The site on this target, a DUF4258 domain-containing protein from Maricaulaceae, posed a mixed chemical problem. Acidic and basic side chains lay beside small hydrophobic patches and exposed backbone, so a binder had to accommodate charge, shape and hydrogen bonding within one surface. The binder was a 115-residue nanobody. All structures and binding effects described here were computed rather than measured.

Target sequence: MKLRLTAHAAERIGARGISTDQIKAALTDPDWTTPDPEDPVLVRYYKAMPVPDGRVLRVVARRESGEHAIVTAFFDRGARRGRSE

Starting nanobody: EVQLVESGGGLVQTGDSLRLSCAASGSGFRYLVMAWFRQAPGKQRELVARVLPFDMTTYADFAKVRFTISRDTAKQTVYLQMSSLRPEDTAVYYCAVKGRRGRYWGQGTQVTVSS

The two are predicted to dock like this:
Amino acid sequence: MKLRLTAHAAERIGARGISTDQIKAALTDPDWTTPDPEDPVLVRYYKAMPVPDGRVLRVVARRESGEHAIVTAFFDRGARRGRSE
Amino acid sequence: EVQLVESGGGLVQTGDSLRLSCAASGSGFRYLVMAWFRQAPGKQRELVARVLPFDMTTYADFAKVRFTISRDTAKQTVYLQMSSLRPEDTAVYYCAVKGRRGRYWGQGTQVTVSS
Repeated sequence: MKLRLTAHAAERIGARGISTDQIKAALTDPDWTTPDPEDPVLVRYYKAMPVPDGRVLRVVARRESGEHAIVTAFFDRGARRGRSE
Repeated sequence: EVQLVESGGGLVQTGDSLRLSCAASGSGFRYLVMAWFRQAPGKQRELVARVLPFDMTTYADFAKVRFTISRDTAKQTVYLQMSSLRPEDTAVYYCAVKGRRGRYWGQGTQVTVSS
């Protein structure tokens, strides 16, 4: 899998303690996905990570020239995995 | 919620090809995470192939050479093209989609490969 990040995005994501492996996990095996509400070429990939409270990683990406261009990644406190009823 | 309807299963011989179809209802089809799983008698359900946003695909190791997953957005359908079928491919094949509330499953379609 090919990823493209700007130096700025890579620095900010790294400062948040998010690894490339976590980004790849969200892109290849997300728990759910949505379109970005402001930019329809972007997709939000959500994955609950193995942490005590199950925080959800959001990766925002588009496809560009055969790669995933990573716009941002962060733990989204407002994202909660739904339950089947 | 998305409804899933599988079709295309049946009895075939070793070496045959077969195409499974999964019709999906609802909006946002192109960004859905959809997959084929299979379950043989007495075994756990296992991933076969997955189609992701931007039509990216991933495959289980056993499927990588012989099976192809694809998505037709105009028909809102996901396909599993299976070739060089073997008796060990005998299973119920399930279409699945990942939503925020968890994974949703179709009813399954039986594939039986005779020697």

Residues are numbered sequentially along each chain, not by an antibody scheme. At the start, the binder's CDR1 lay against target T33 to P35, CDR2 stretched from target T28 to H68, and CDR3 met target D29 to W32 and the C-terminal loop.

## Mutant 1

With V33N/M56Y/K98R/R101I, predicted affinity decreased relative to the starting design. Binder N33 traded packing on target T33 for a hydrogen bond to the P30 backbone, and Y56 left target R63 and H68 for M1 and T28. Binder R98 shifted its salt bridge from target D29 to D31, while I101 lost touch with target G82. No single substitution could be blamed.

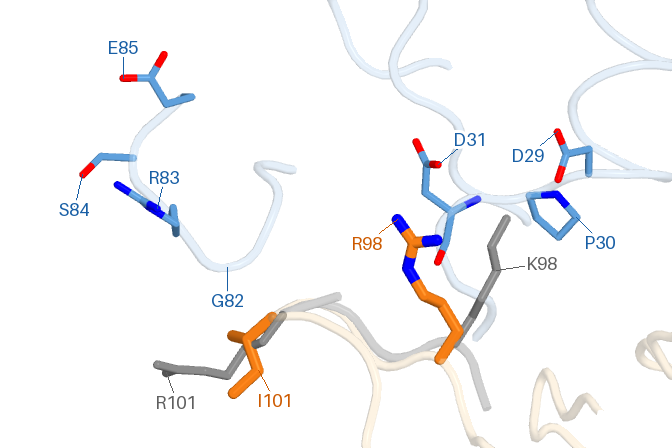
K98R and R101I near target D29, P30, D31 and G82, with old side chains in gray, new ones in orange and target residues in blue. These views use one predicted model apiece and draw its polar contacts as dashes; only those that persist from model to model count as bonds in the text.

## Mutant 2

The binder carrying Y31F/V33N/T57P/K98R was predicted to underperform the starting design badly. No reliable complex emerged, so the fate of its contacts was unknown. Three substitutions altered residues that had touched the target, and the fourth put a conformationally restrictive proline into CDR2.

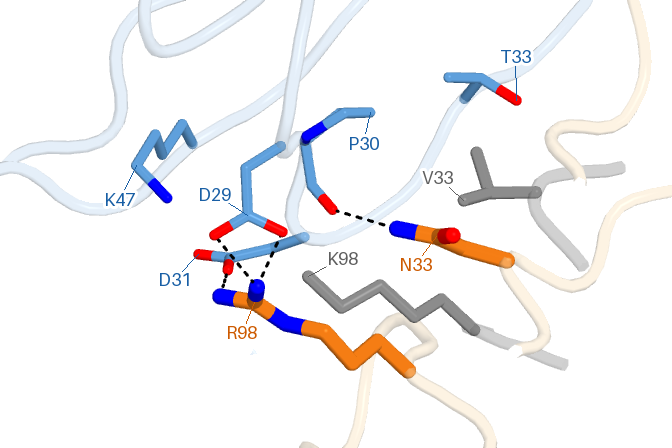
K98R and V33N with target D29, P30, D31 and T33.

## Mutant 3

R50S/F54V was expected to bind far more weakly than the starting design. In CDR2, R50 had formed a salt bridge with target D29 and a hydrogen bond to the T28 backbone; serine kept neither. Binder V54 touched target R63 and H68 but lacked the phenylalanine's packing on V43 and R62. Either loss could have been costly.

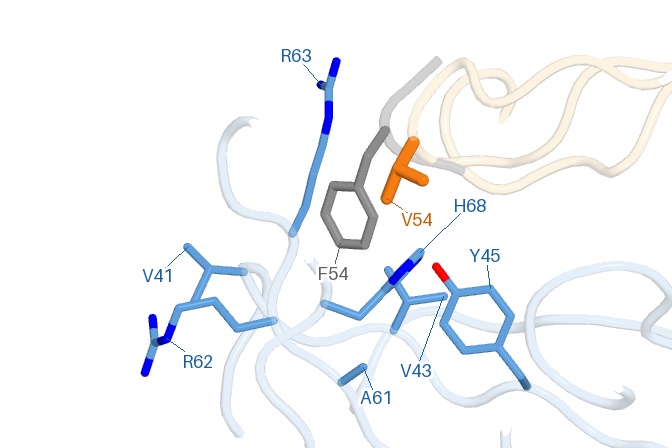
F54V among target V43, R62, R63 and H68.

## Mutant 4

Modelling placed P53I/M56Q/K98Y/G102H far below the starting design. Binder P53 had packed on target T33, V43 and Y45, M56 on target R63 and H68, and K98 against target D29 to D31. The mutant could not be positioned with confidence, leaving the cause unresolved.

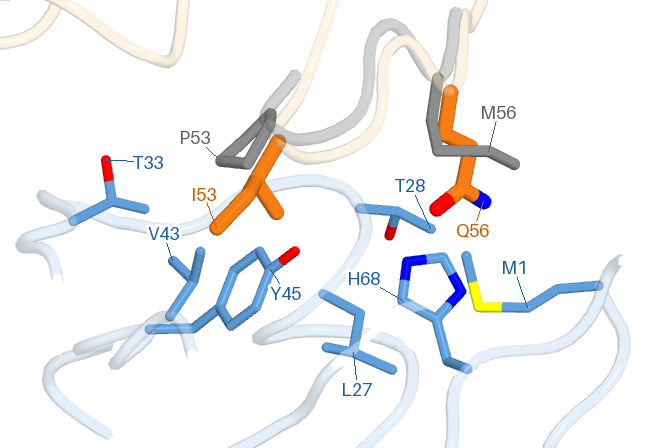
P53I and M56Q laid onto the earlier design's pose, near target T33, V43, Y45 and H68.

## Mutant 5

L32N/M56Y was roughly neutral for predicted affinity. Binder position 32 only grazed target T33 either way. Y56 retained packing on target R63 and H68 and added M1, suggesting room for a ring. Binder V33 gained target P30, but R50 lost its hydrogen bond to target T28. The starting design remained the best design so far.

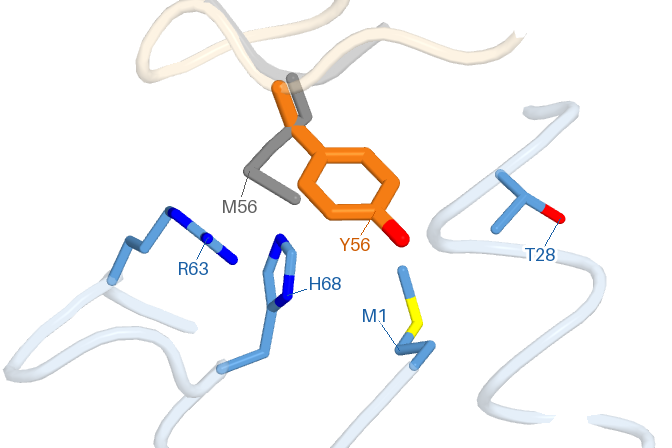
M56Y beside target M1, T28, R63 and H68.

## Mutant 6

Y31D sharply decreased predicted affinity relative to the starting design. This CDR1 tyrosine had packed on target T34 and P35 and made a backbone hydrogen bond to T33. Aspartate only brushed T33, and binder K98 also stopped packing on target D31. A short, charged side chain was probably a poor replacement for a broad ring against proline.

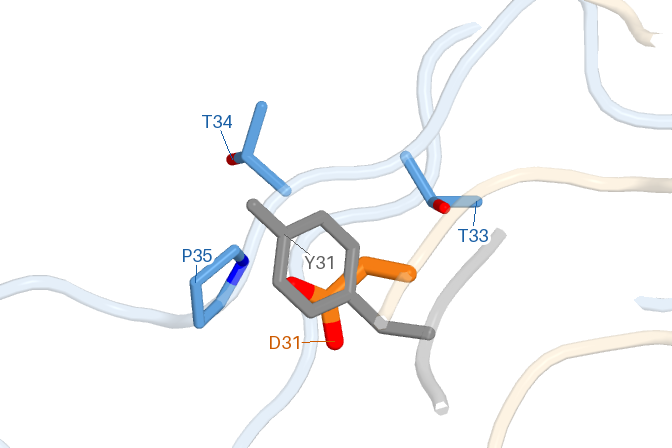
Y31D alongside target T33, T34 and P35.

## Mutant 7

Carrying L52F/F54S, the binder fell far short of the starting design in predicted binding. The pair enlarged the CDR2 residue resting on target T28 and P30 and removed the ring resting on V43, R62 and R63. Without a dependable pose, crowding and lost packing remained only possibilities.

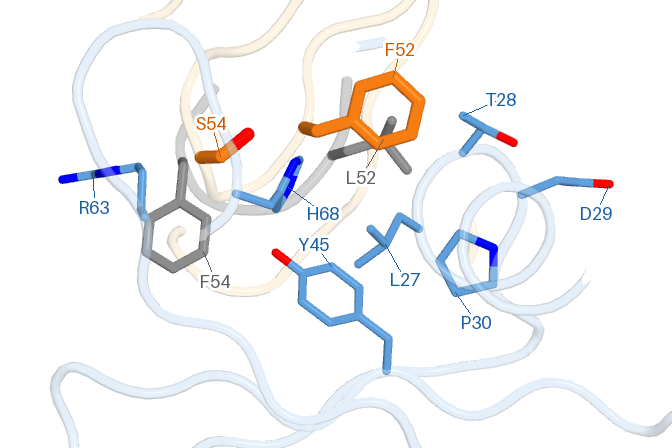
F54S and L52F with target T28, P30, Y45, R63 and H68.

## Mutant 8

T58N was predicted to bind about as strongly as the starting design and was not kept. The CDR2 threonine had no steady contact, and asparagine only just reached target T28, consistent with a position at the rim.

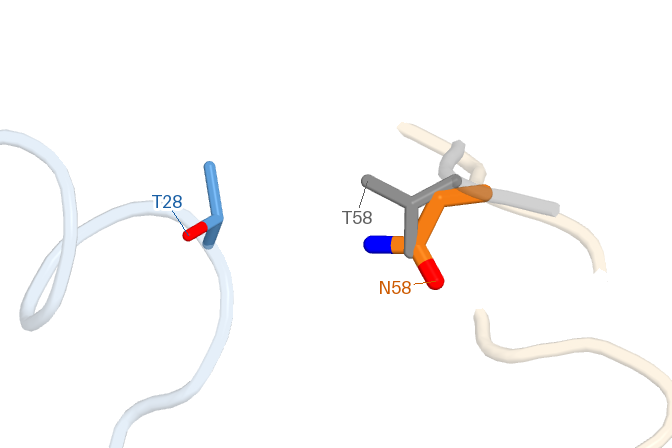
T58N near target T28.

## Mutant 9

The computation put K98N above the starting design. In CDR3, lysine had formed a salt bridge with target D29, hydrogen-bonded to the P30 backbone and packed on D31. Asparagine gave up the salt bridge, kept the other contacts and added a hydrogen bond to the D31 backbone. The charge thus appeared dispensable, and a short amide seemed to suit this exposed backbone. K98N became the best design so far.

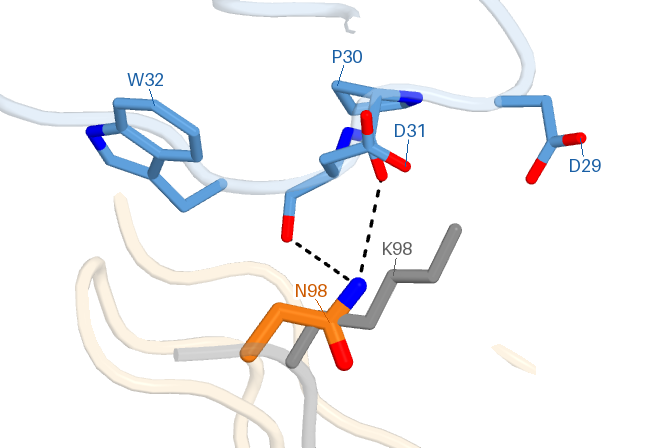
K98N against target D29, P30, D31 and W32.

## Mutant 10

P53V, added to the K98N design, was predicted to be strongly affinity-reducing. Proline had nestled against target T33, V43 and Y45, whereas the valine mutant had no credible pose. Since valine is also small and hydrophobic, proline's ring shape or its restraint of CDR2 probably mattered.

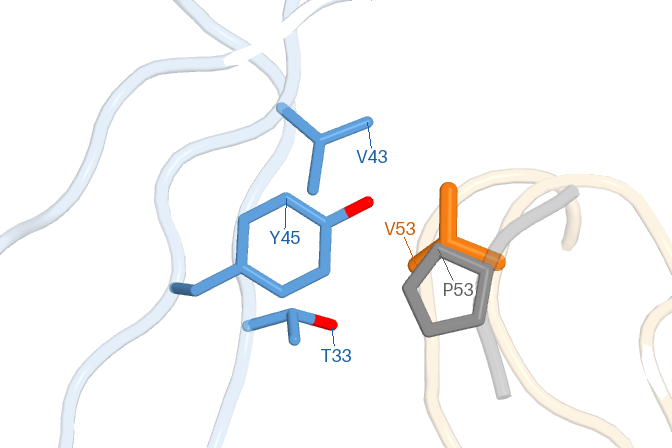
P53V beside target T33, V43 and Y45.

## Mutant 11

With V33I/P53R, computed affinity dropped far below that of the best design so far. Both original residues had packed on target T33, and no trustworthy complex formed. A long, charged arginine was plausibly ill suited to the proline's compact patch, though the isoleucine's share was unknown.

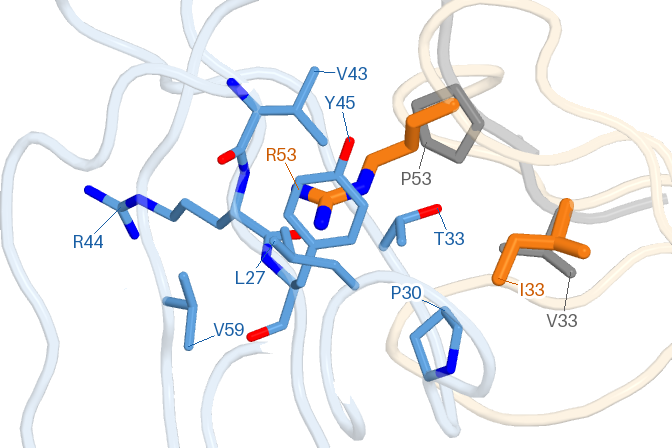
P53R and V33I laid onto the earlier design's pose, near target P30, T33, V43 and Y45.

## Mutant 12

The L52R binder was expected to underperform the best design so far by a wide margin. Leucine had packed on target T28 and P30. Arginine kept T28 and hydrogen-bonded to the L27 backbone but lost P30. The new bond apparently could not replace a snug nonpolar fit.

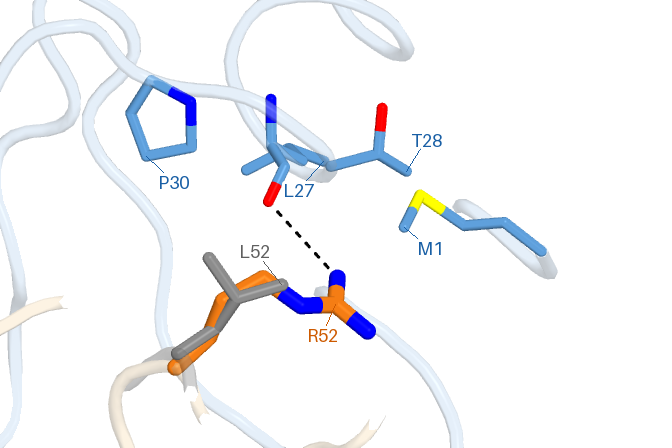
L52R near target L27, T28 and P30.

## Mutant 13

F54T was modelled as binding much more weakly than the best design so far. Like valine earlier, threonine contacted target R63 and H68 but missed V43 and R62, and binder M56 lost H68. This single substitution suggested that the phenyl ring's reach was important.

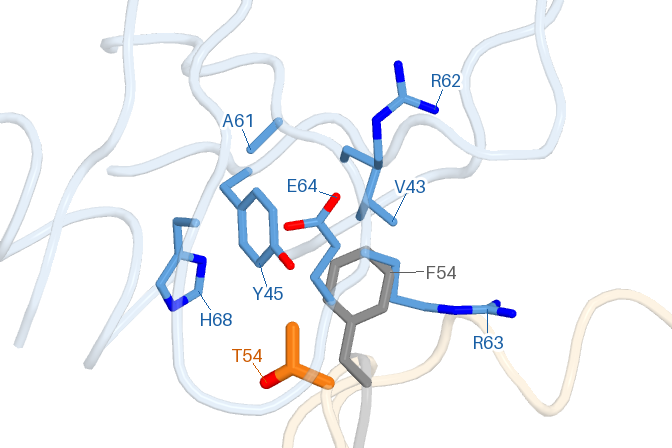
F54T among target V43, R62, R63 and H68.

## Mutant 14

The prediction for N98F/G99K came out above the best design so far. Binder F98 packed on target D31 without the asparagine's hydrogen bonds. K99 only skimmed target D31, W32 and R81, while binder R100 gained packing on target A79. These contacts did not clearly explain the gain. Both substitutions were carried forward.

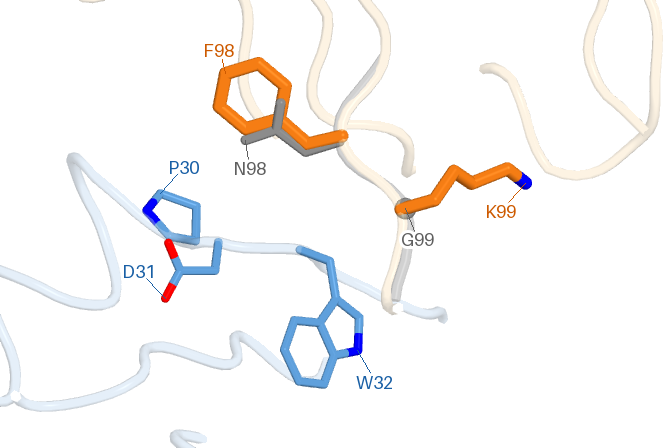
N98F and G99K beside target P30, D31 and W32.

## Mutant 15

Y31W/R50L/F54L/R100Y was heavily affinity-reducing in the prediction, relative to the best design so far. It removed binder R50's salt bridge to target D29 and replaced R100, which had lain on target W32 and hydrogen-bonded to the C-terminal loop. It also altered both aromatic residues then touching target V43. The pose was too uncertain to separate these effects.

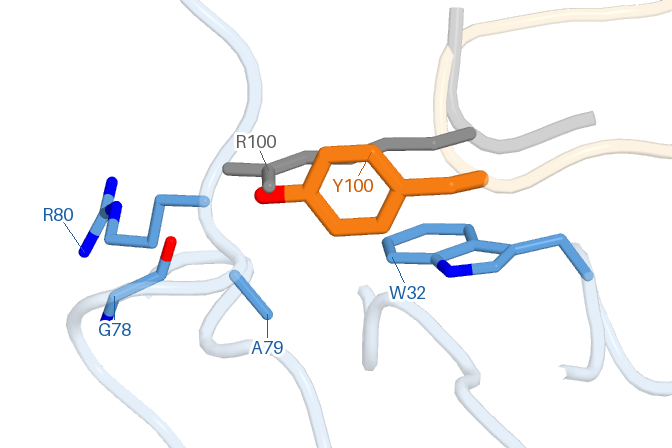
R100Y laid onto the earlier design's pose, near target W32, G78, A79 and R80.

## Mutant 16

L32Q/M56F/T58N/F98N increased predicted affinity over the best design so far. Binder F56 extended methionine's packing on target R63 and H68 to G66 and E67. N58 hydrogen-bonded to the target T28 backbone and N98 to that of P30, while Q32 remained peripheral. Binder V33 gained target P30, and F54 gained V41 and a backbone hydrogen bond to R63, although R100 lost its bond to target G78.

Broader CDR2 packing may have helped, but no substitution could take the credit, and T58N alone had been about neutral. All four were kept.

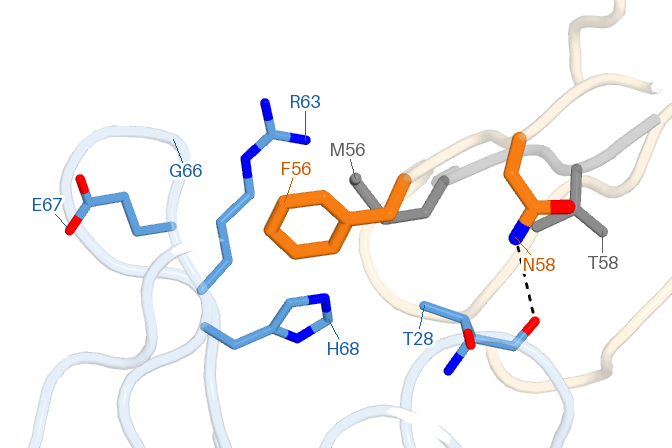
M56F and T58N with target T28, R63, G66, E67 and H68.

## Mutant 17

The binder carrying Y31I/D55S/N98G/K99A was predicted to trail the best design so far by a long way. It lacked the ring that had packed on target P35 and V43 and the amide at position 98, whereas binder D55 and K99 had made only glancing contact. No convincing pose was available to apportion the loss.

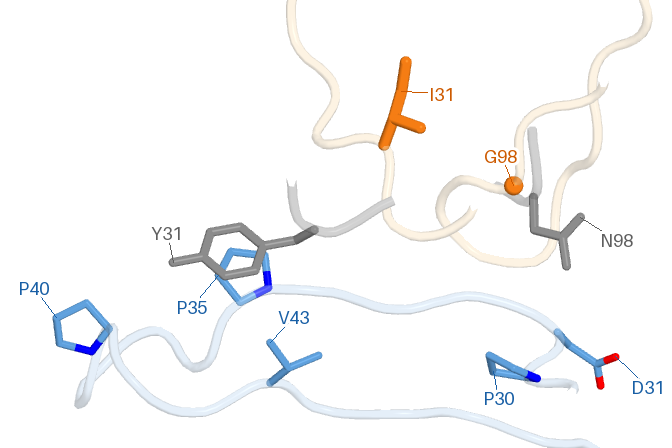
Y31I and N98G laid onto the earlier design's pose, near target P30, D31, P35, P40 and V43.

## What the predictions favored

The best design overall was mutant 16, differing from the start by L32Q/M56F/T58N/K98N/G99K. It was predicted to bind far better, with a confidently modelled interface.

Final nanobody: EVQLVESGGGLVQTGDSLRLSCAASGSGFRYQVMAWFRQAPGKQRELVARVLPFDFTNYADFAKVRFTISRDTAKQTVYLQMSSLRPEDTAVYYCAVNKRRGRYWGQGTQVTVSS

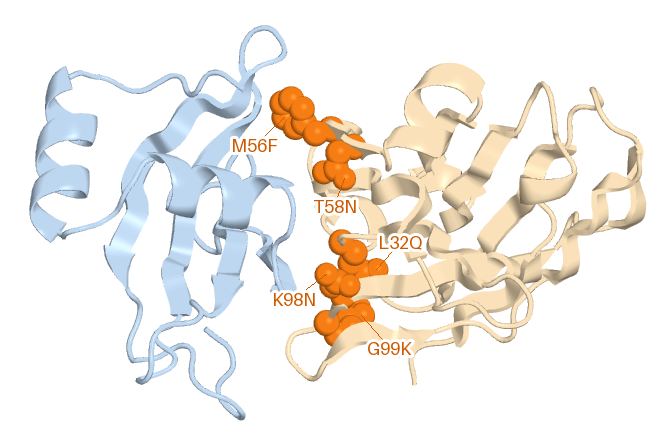
The whole final complex, with the target pale blue, the binder pale orange and side chains that differ from the start as orange spheres.

The predictions favored a nonpolar CDR2 core: leucine at binder position 52 on target T28 and P30, proline at 53 on T33, V43 and Y45, and phenylalanine at 54 on V41, V43, R62 and R63. They also favored tyrosine at binder 31, against target P35 and V43. Binder 56 accepted an aromatic ring beside target R63 and H68.

Around this core, the best design used binder N58 and N98 to hydrogen-bond to the target backbone, though position 98 also accommodated phenylalanine alongside K99. It retained binder V33 on target P30 and T33, R50 paired with target D29, and R100 on target W32, none of which was tested alone. The changes to avoid, on these predictions, were a short acid at binder 31, arginine at 52, replacement of P53 and a smaller side chain at 54.